Editing a minibinder against a stress-response A/B barrel protein

The target is a stress-response A/B barrel domain-containing protein from Mycobacteriales.

Target sequence: MPVIHVVTFTFAPDVADEVMADLGAALDDFAPRTGAIRYYHGPDIGVRDGNAHYAVTAVFEGRNAFLDYISDPEHLRLIRDKVAPHLQSRSAVQFDVAPDGFNSPRDAAVFGSAR

Starting minibinder: SRRLEELRELVRGEFEAALESFKDNELVRQGIRSAQRRFEESSASLSRRIEDAILFFEQLAVDHPAGVNSAPVDYLRSAYEASQ

A model of the two together, with the target as the first chain:
């Protein structure tokens, strides 16, 4: 059963723009080795004050693939080096998605054929 | 070195302590077992494998502050740094 992972990062108020750019480059480089079916990340687009600054969302084939991801030393070093020095708060959730439980035909065509 | 060999045994013990601490949380236990397999099966140097495990324990302590005794993890970090 696929798992969707969502995490948001709120950085210290004085965080420099190059911090988020550097994080994004590191995540782009790491993405092929995450084991994720889909791996998305980016800065908040600014619709509401008080939003988090940066997010990662990903689709894993199952819970074991996600658990391998969060324990991967390359991932842990990336977090230590690129996120932790600037981090004010973090919020995350993971949830199961049935293969044909997508709410959009386009999403079902992209994700629902992972079997 | 003999110091890294001692740290290897302490890392093994810390994995077992973590598994016992999370005996009622199968998802957390599966994550601990994944890290434990990486530690035992990696072809990296013993020094790299030890630091990889320490990184995992440090993050586990952040994620589960009530479930992880930070003192042995802090000791592992300090002893690892001293061995370099």
């Amino acid at each position: 059963m696929p798992v969707i992972h969502v995490v948001t990062f709120t950085f210290a108020p004085d965080v420099a723009d190059e911090v988020m750019a550097d994080l994004g480059a590191a995540l782009d480089d790491f993405a092929p080795r995450t084991g994720a079916i889909r791996y998305y990340h980016g800065p908040d687009i600014g619709v509401r004050d008080g939003n988090a600054h940066y997010a990662v969302t990903a689709v894993f084939e199952g819970r074991n693939a996600f658990l391998d991801y969060i324990s991967d030393p390359e991932h842990l070093r990336l977090i230590r080096d690129k996120v932790a020095p600037h981090l004010q708060s973090r919020s995350a959730v993971q949830f199961d998605v049935a293969p044909d439980g997508f709410n959009s035909p386009r999403d079902a065509a992209v994700f629902g054929s992972a079997r | 070195s003999r110091r890294l060999e001692e740290l290897r045994e302490l890392v093994r013990g810390e994995f077992e302590a973590a598994l016992e601490s999370f005996k009622d949380n199968e998802l957390v236990r599966q994550g601990i077992r994944s890290a434990q397999r990486r530690f035992e099966e990696s072809s990296a140097s013993l020094s790299r494998r030890i630091e990889d495990a320490i990184l995992f324990f440090e993050q586990l302590a952040v994620d589960h502050p009530a479930g992880v005794n930070s003192a042995p993890v802090d000791y592992l970090r300090s002893a690892y740094e001293a061995s370099q």

Every structure and binding outcome here is a computed prediction, not a laboratory measurement.

If the starting design, our first incumbent, receives Q30N, R38K and L55Y, it is predicted to bind far less strongly. Originally, binder Gln30 rests on target Leu67, binder Arg38 hydrogen-bonds to target Asp68 and Ser71, and binder Leu55 lies against target Leu76, Arg77 and Arg80. The mutant cannot be placed reliably, and no single edit can be blamed.

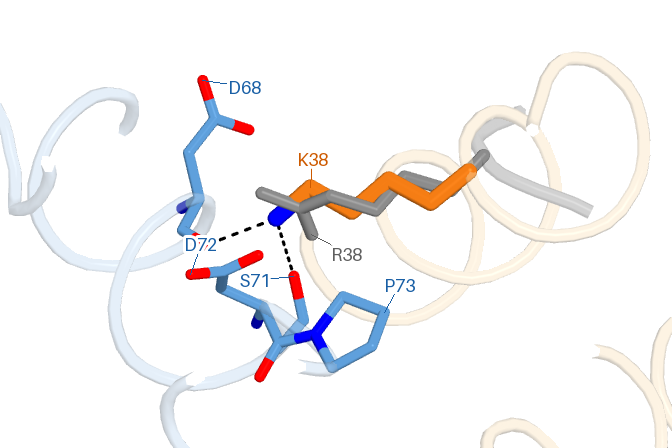
R38K beside target Asp68, Ser71, Asp72 and Pro73, with the old side chain gray, the new one orange and target residues blue. These views use one predicted model apiece and draw its polar contacts as dashes; only those that persist from model to model count as bonds in the text.

Taken together, Q30R, D52N and P65G appear to favor predicted binding. Binder Arg30 keeps the packing on target Leu67. Binder Asn52 stays against target Pro73, trading a salt bridge with target Arg77 for a hydrogen bond, while loop position 65 makes no lasting contact either way. All three edits carry forward.

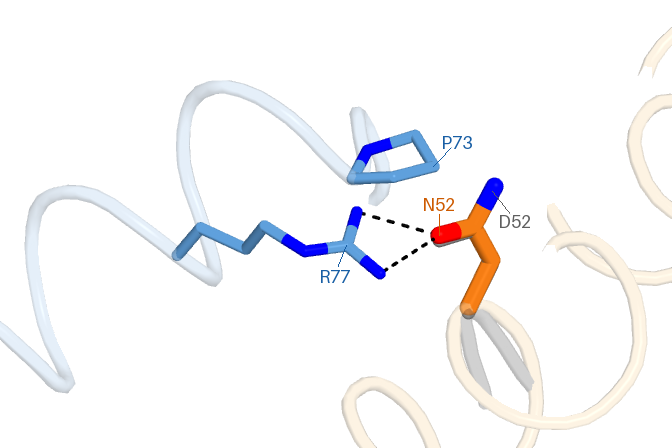
D52N beside target Pro73 and Arg77.

The predicted outcome of R30Q is a loss of binding. Binder Arg30 lies against target Leu67, whereas glutamine only grazes it and neighboring Asn64. This reversal isolates a benefit of arginine in this design, perhaps because its longer chain covers the leucine better. Arg30 stays.

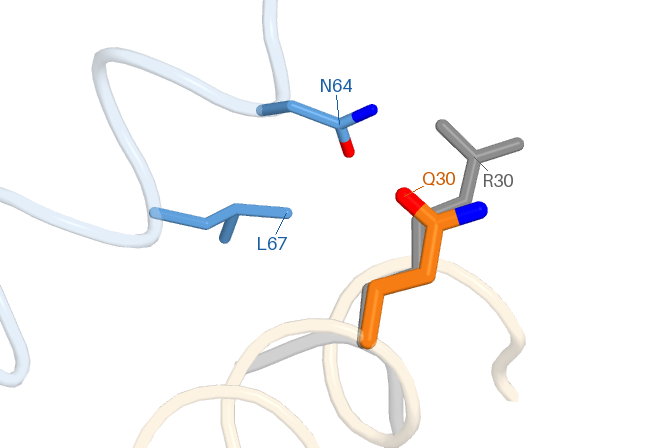
R30Q beside target Asn64 and Leu67.

The mutant with L27Q, R38N and F56N is predicted to be a far worse binder than the incumbent. The edits disturb binder Leu27 on target Arg63, binder Arg38 on target Asp72 and Pro73, and binder Phe56 on target Ser71. Losing two hydrophobic side chains may matter, but there is no trustworthy complex to inspect.

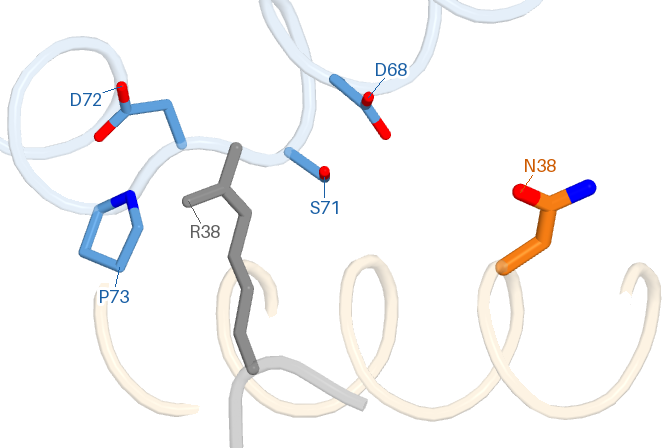
R38N, overlaid on the incumbent's pose, beside target Asp68, Ser71, Asp72 and Pro73.

If the incumbent receives G31L, it is expected to bind more strongly. Binder Gly31 hardly reaches the target, while leucine settles against target Leu67, Ile70 and Ser71, probably filling a largely hydrophobic gap. Binder Arg37 also gains a salt bridge to target Asp68, and binder Arg38 a hydrogen bond to target Ser71. This mutant becomes the incumbent.

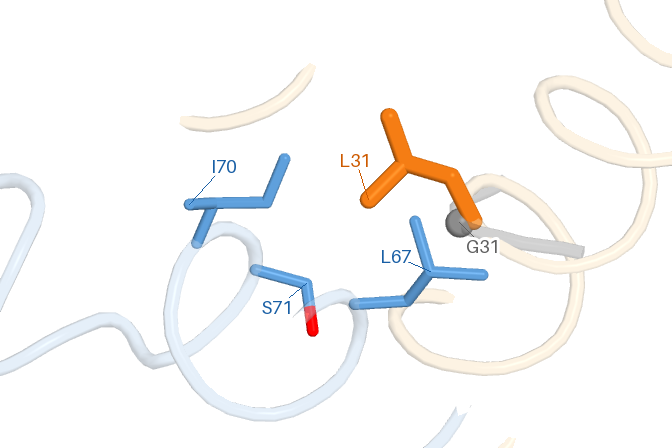
G31L beside target Leu67, Ile70 and Ser71.

Taken on its own, S34R appears neutral for predicted binding. Serine's hydrogen bonds to target Asp68 and Ser71 give way to a salt bridge with Asp68 and packing on target Asn64 and Leu67. Binder Arg37 loses its own bridge to Asp68, while binder Asp63 gains one to target Arg90. The exchanges may cancel, and the incumbent stays.

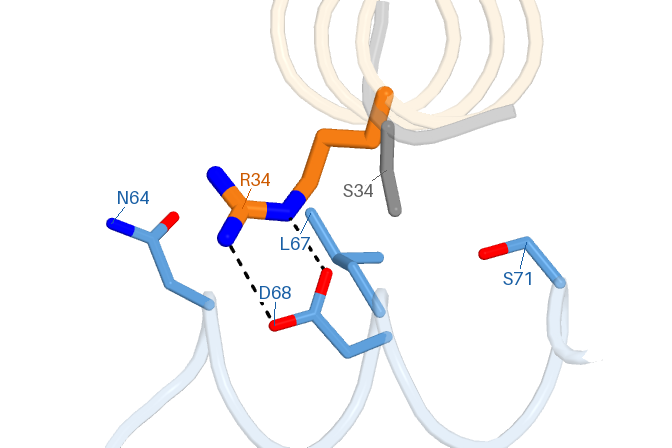
S34R beside target Asn64, Leu67, Asp68 and Ser71.

The computed outcome of E51D is no real change in binding. Binder Glu51 pairs with target Arg77 and Arg80, and the shorter aspartate reaches only Arg77. The Arg80 bridge therefore seems dispensable, though the edit is not kept.

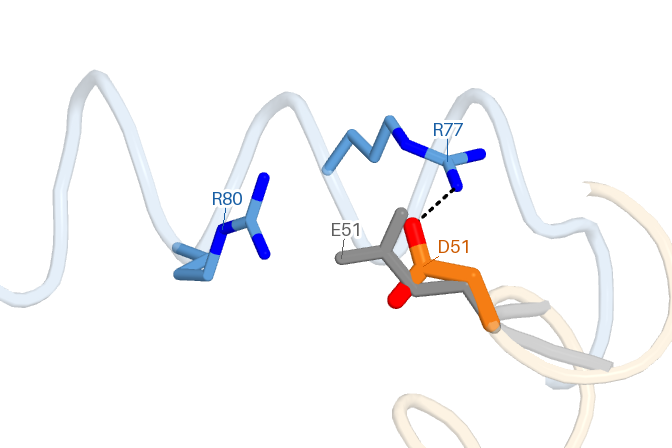
E51D beside target Arg77 and Arg80.

The mutant with R38N, L55Y and Q59V is modelled as a much worse binder than the incumbent. Binder Asn38 loses arginine's salt bridge to target Asp72 and hydrogen bond to the target's Asp68 backbone. Binder Tyr55 lacks leucine's contact with target Arg77, and binder Val59 only skims target Leu76, where glutamine packed. Any of these could contribute.

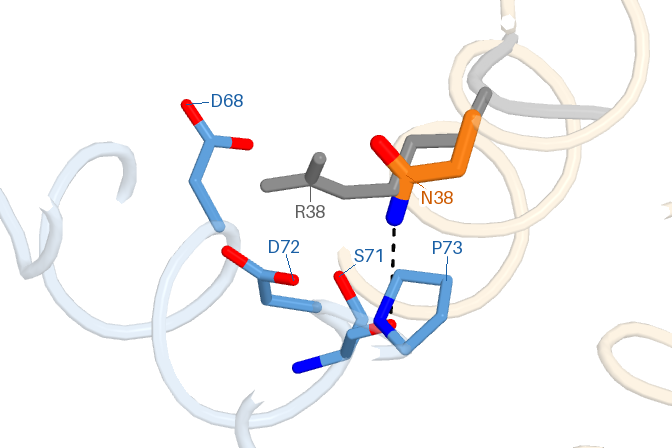
R38N beside target Asp68, Ser71, Asp72 and Pro73.

With L31N, E51D and N52F, the binder is predicted to hold the target far less strongly. No dependable arrangement emerges. Since E51D alone is tolerated, suspicion falls on placing polar asparagine by target Leu67 and Ile70, or on phenylalanine's inability to hydrogen-bond to target Arg77.

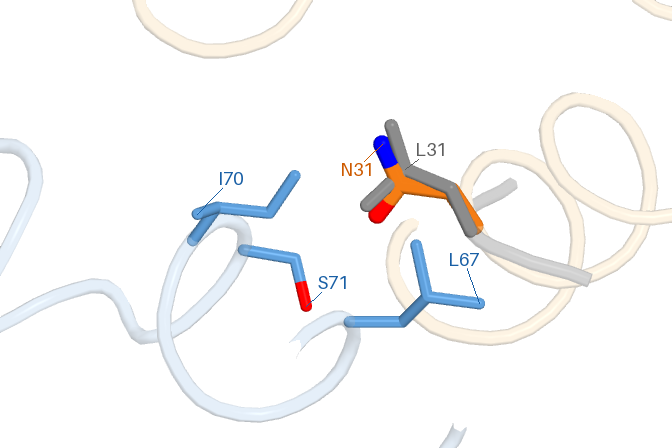
L31N beside target Leu67, Ile70 and Ser71.

Together, L27Q, R48H and L55K appear to disfavor predicted binding heavily. In the incumbent, binder Leu27 meets target Arg63, and binder Arg48 and Leu55 meet target Arg77. The mutant's placement is uncertain, but lysine would bring positive charge toward target Arg77 and Arg80, a plausible source of repulsion.

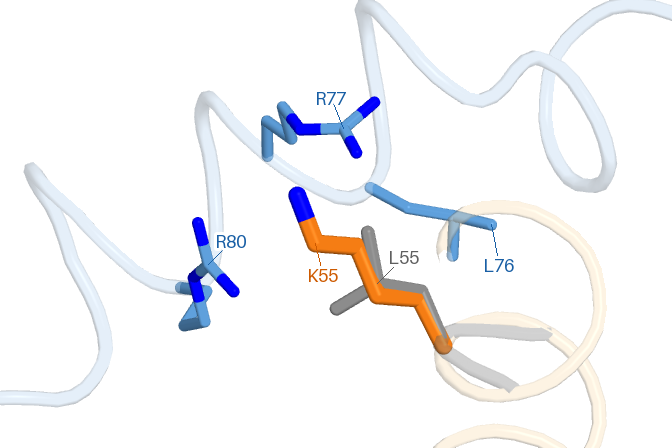
L55K, overlaid on the incumbent's pose, beside target Leu76, Arg77 and Arg80.

The predicted outcome of E16A, R30Q and G65P is essentially unchanged binding. Binder positions 16 and 65 have no persistent target contact. Binder Gln30 again only brushes target Asn64 and Leu67, and binder Arg38 loses its hydrogen bond to target Ser71. The contacts do not explain why R30Q is tolerated here. The incumbent stays.

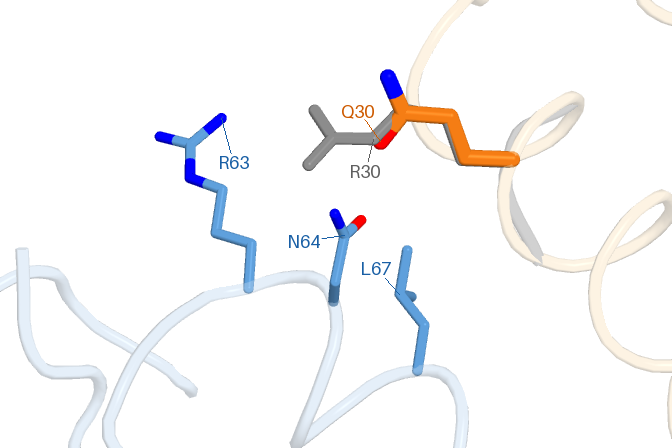
R30Q beside target Arg63, Asn64 and Leu67.

The mutant with R38E, R48H and L55R is computed to be a far worse binder than the incumbent. Its contacts cannot be read with confidence, but charge offers an explanation. Glutamate replaces the arginine next to acidic target Asp68 and Asp72, while arginine replaces the leucine next to basic target Arg77 and Arg80.

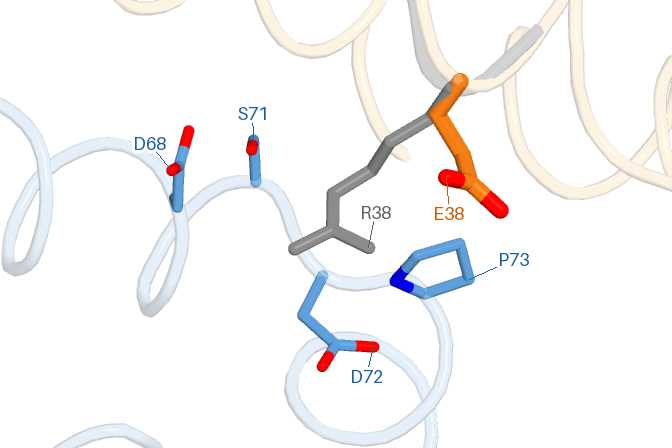
R38E, overlaid on the incumbent's pose, beside target Asp68, Ser71, Asp72 and Pro73.

If the incumbent receives A35L, R38K and D63Y, it is expected to bind less strongly. Binder Leu35 and Tyr63 add packing on target Ser71 and Arg90, respectively. However, binder Lys38 gives up arginine's contacts with target Asp72 and Pro73, and binder Phe56 leaves target Ser71. The new packing apparently does not compensate.

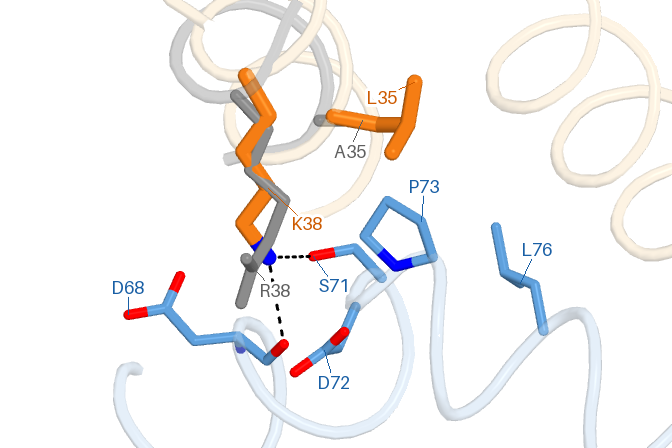
R38K and A35L beside target Asp68, Ser71, Asp72, Pro73 and Leu76.

On its own, R48Q appears neutral for modelled binding. Binder Arg48 leans on target Arg77 despite their like charges, whereas glutamine scarcely meets it. Reduced repulsion may offset lost packing. Binder Asp63 also gains a salt bridge to target Arg90, but the edit is not kept.

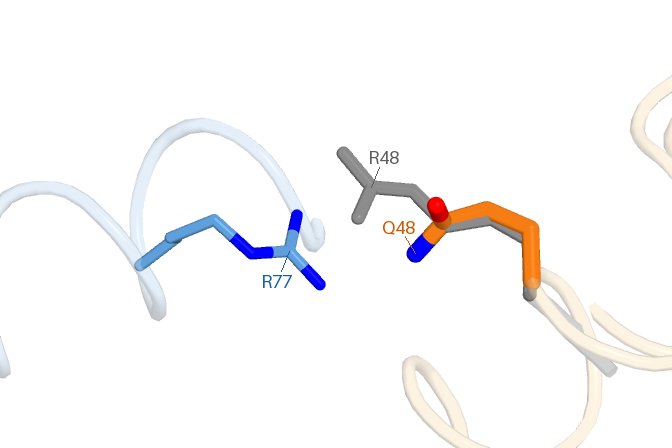
R48Q beside target Arg77.

The predicted outcome of N52D, L55R and F56Y is a large loss of binding, with no credible placement on the target. Binder Asp52 fits the starting interface, so likelier causes are arginine facing target Arg77 and Arg80, or the hydroxyl added to the ring beside target Ser71.

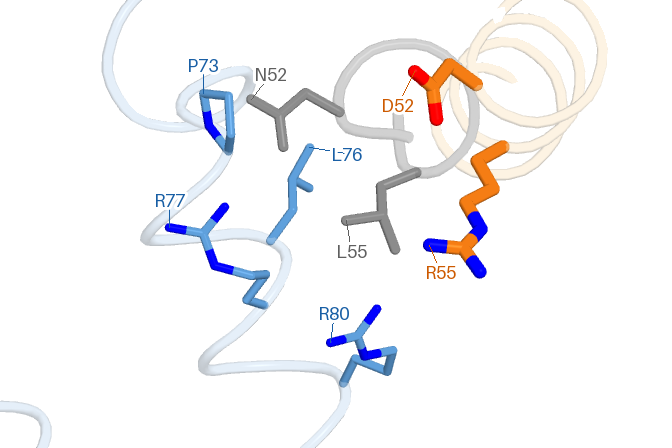
L55R and N52D beside target Pro73, Leu76, Arg77 and Arg80.

The R30S mutant is predicted to be a worse binder than the incumbent. Serine makes only glancing contact with target Leu67, where arginine packed, and binder Arg38 loses its hydrogen bond to target Ser71. Shorter reach may matter, although the mutant with E16A, R30Q and G65P tolerates similar losses.

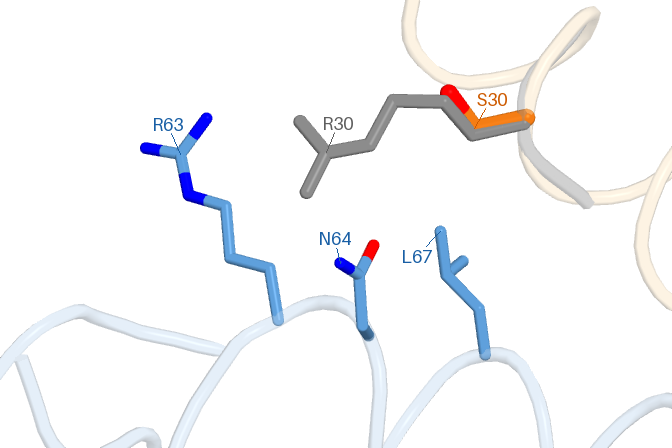
R30S beside target Arg63, Asn64 and Leu67.

If the incumbent receives R3E, S34R and R38K, it is predicted to bind more strongly. Binder Arg34 replaces serine's hydrogen bonds with packing on target Asn64, Leu67 and Asp68, taking over the Asp68 salt bridge from binder Arg37. Binder Lys38 leaves target Asp72 and Pro73 but packs against Asp68 and keeps hydrogen bonds to its backbone and to target Ser71. Binder Asp63 gains a bridge to target Arg90, binder Leu31 slips off Ser71, and binder position 3 has no stable contact. S34R alone is neutral, and no single edit can take the credit. All three are kept.

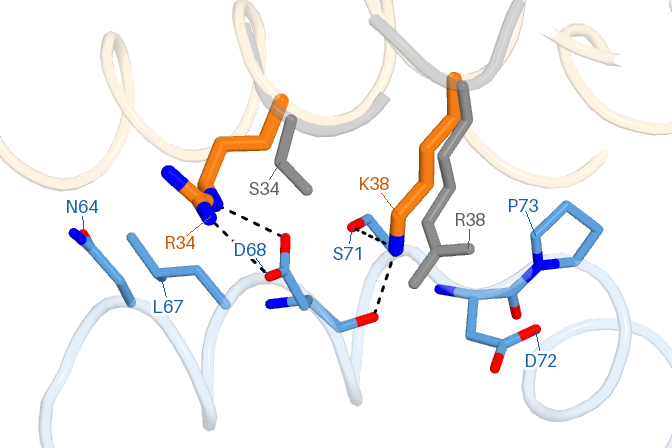
R38K and S34R beside target Asn64, Leu67, Asp68, Ser71, Asp72 and Pro73.

That mutant is the best design overall. It carries R3E, Q30R, G31L, S34R, R38K, D52N and P65G, has a confidently modelled interface, and is predicted to bind far better than the start.

Final sequence: SRELEELRELVRGEFEAALESFKDNELVRRLIRRAQRKFEESSASLSRRIENAILFFEQLAVDHGAGVNSAPVDYLRSAYEASQ

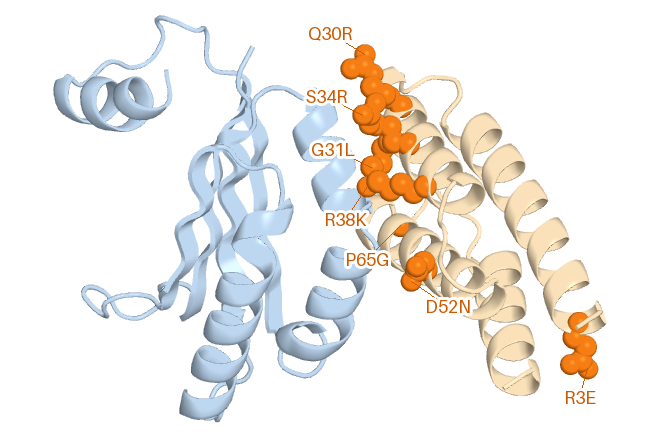
The whole final complex, target pale blue and binder pale orange, with side chains that differ from the start as orange spheres.

The predictions favor a binder that covers the target's helical surface with nonpolar packing and complements the charges around it. On the binder's second helix, that means leucine at 31 against target Leu67 and Ile70, the clearest single gain, and preferably arginine at 30. The favored design also keeps binder Leu27 on target Arg63 and places long, positive side chains at 34 and 38 near target Asp68.

On the third helix, the predictions favor binder Leu55 against target Leu76, Arg77 and Arg80, with an acidic residue at 51 and a hydrogen-bonding one at 52 facing target Arg77. Binder Phe56, Gln59 and Asp63 meet target Ser71, Leu76 and Arg90, respectively, and position 48 tolerates glutamine. They disfavor serine at binder position 30, and combinations with asparagine at 31, a short or acidic residue at 38, or tyrosine or a positive charge at 55, though those edits are never tested alone.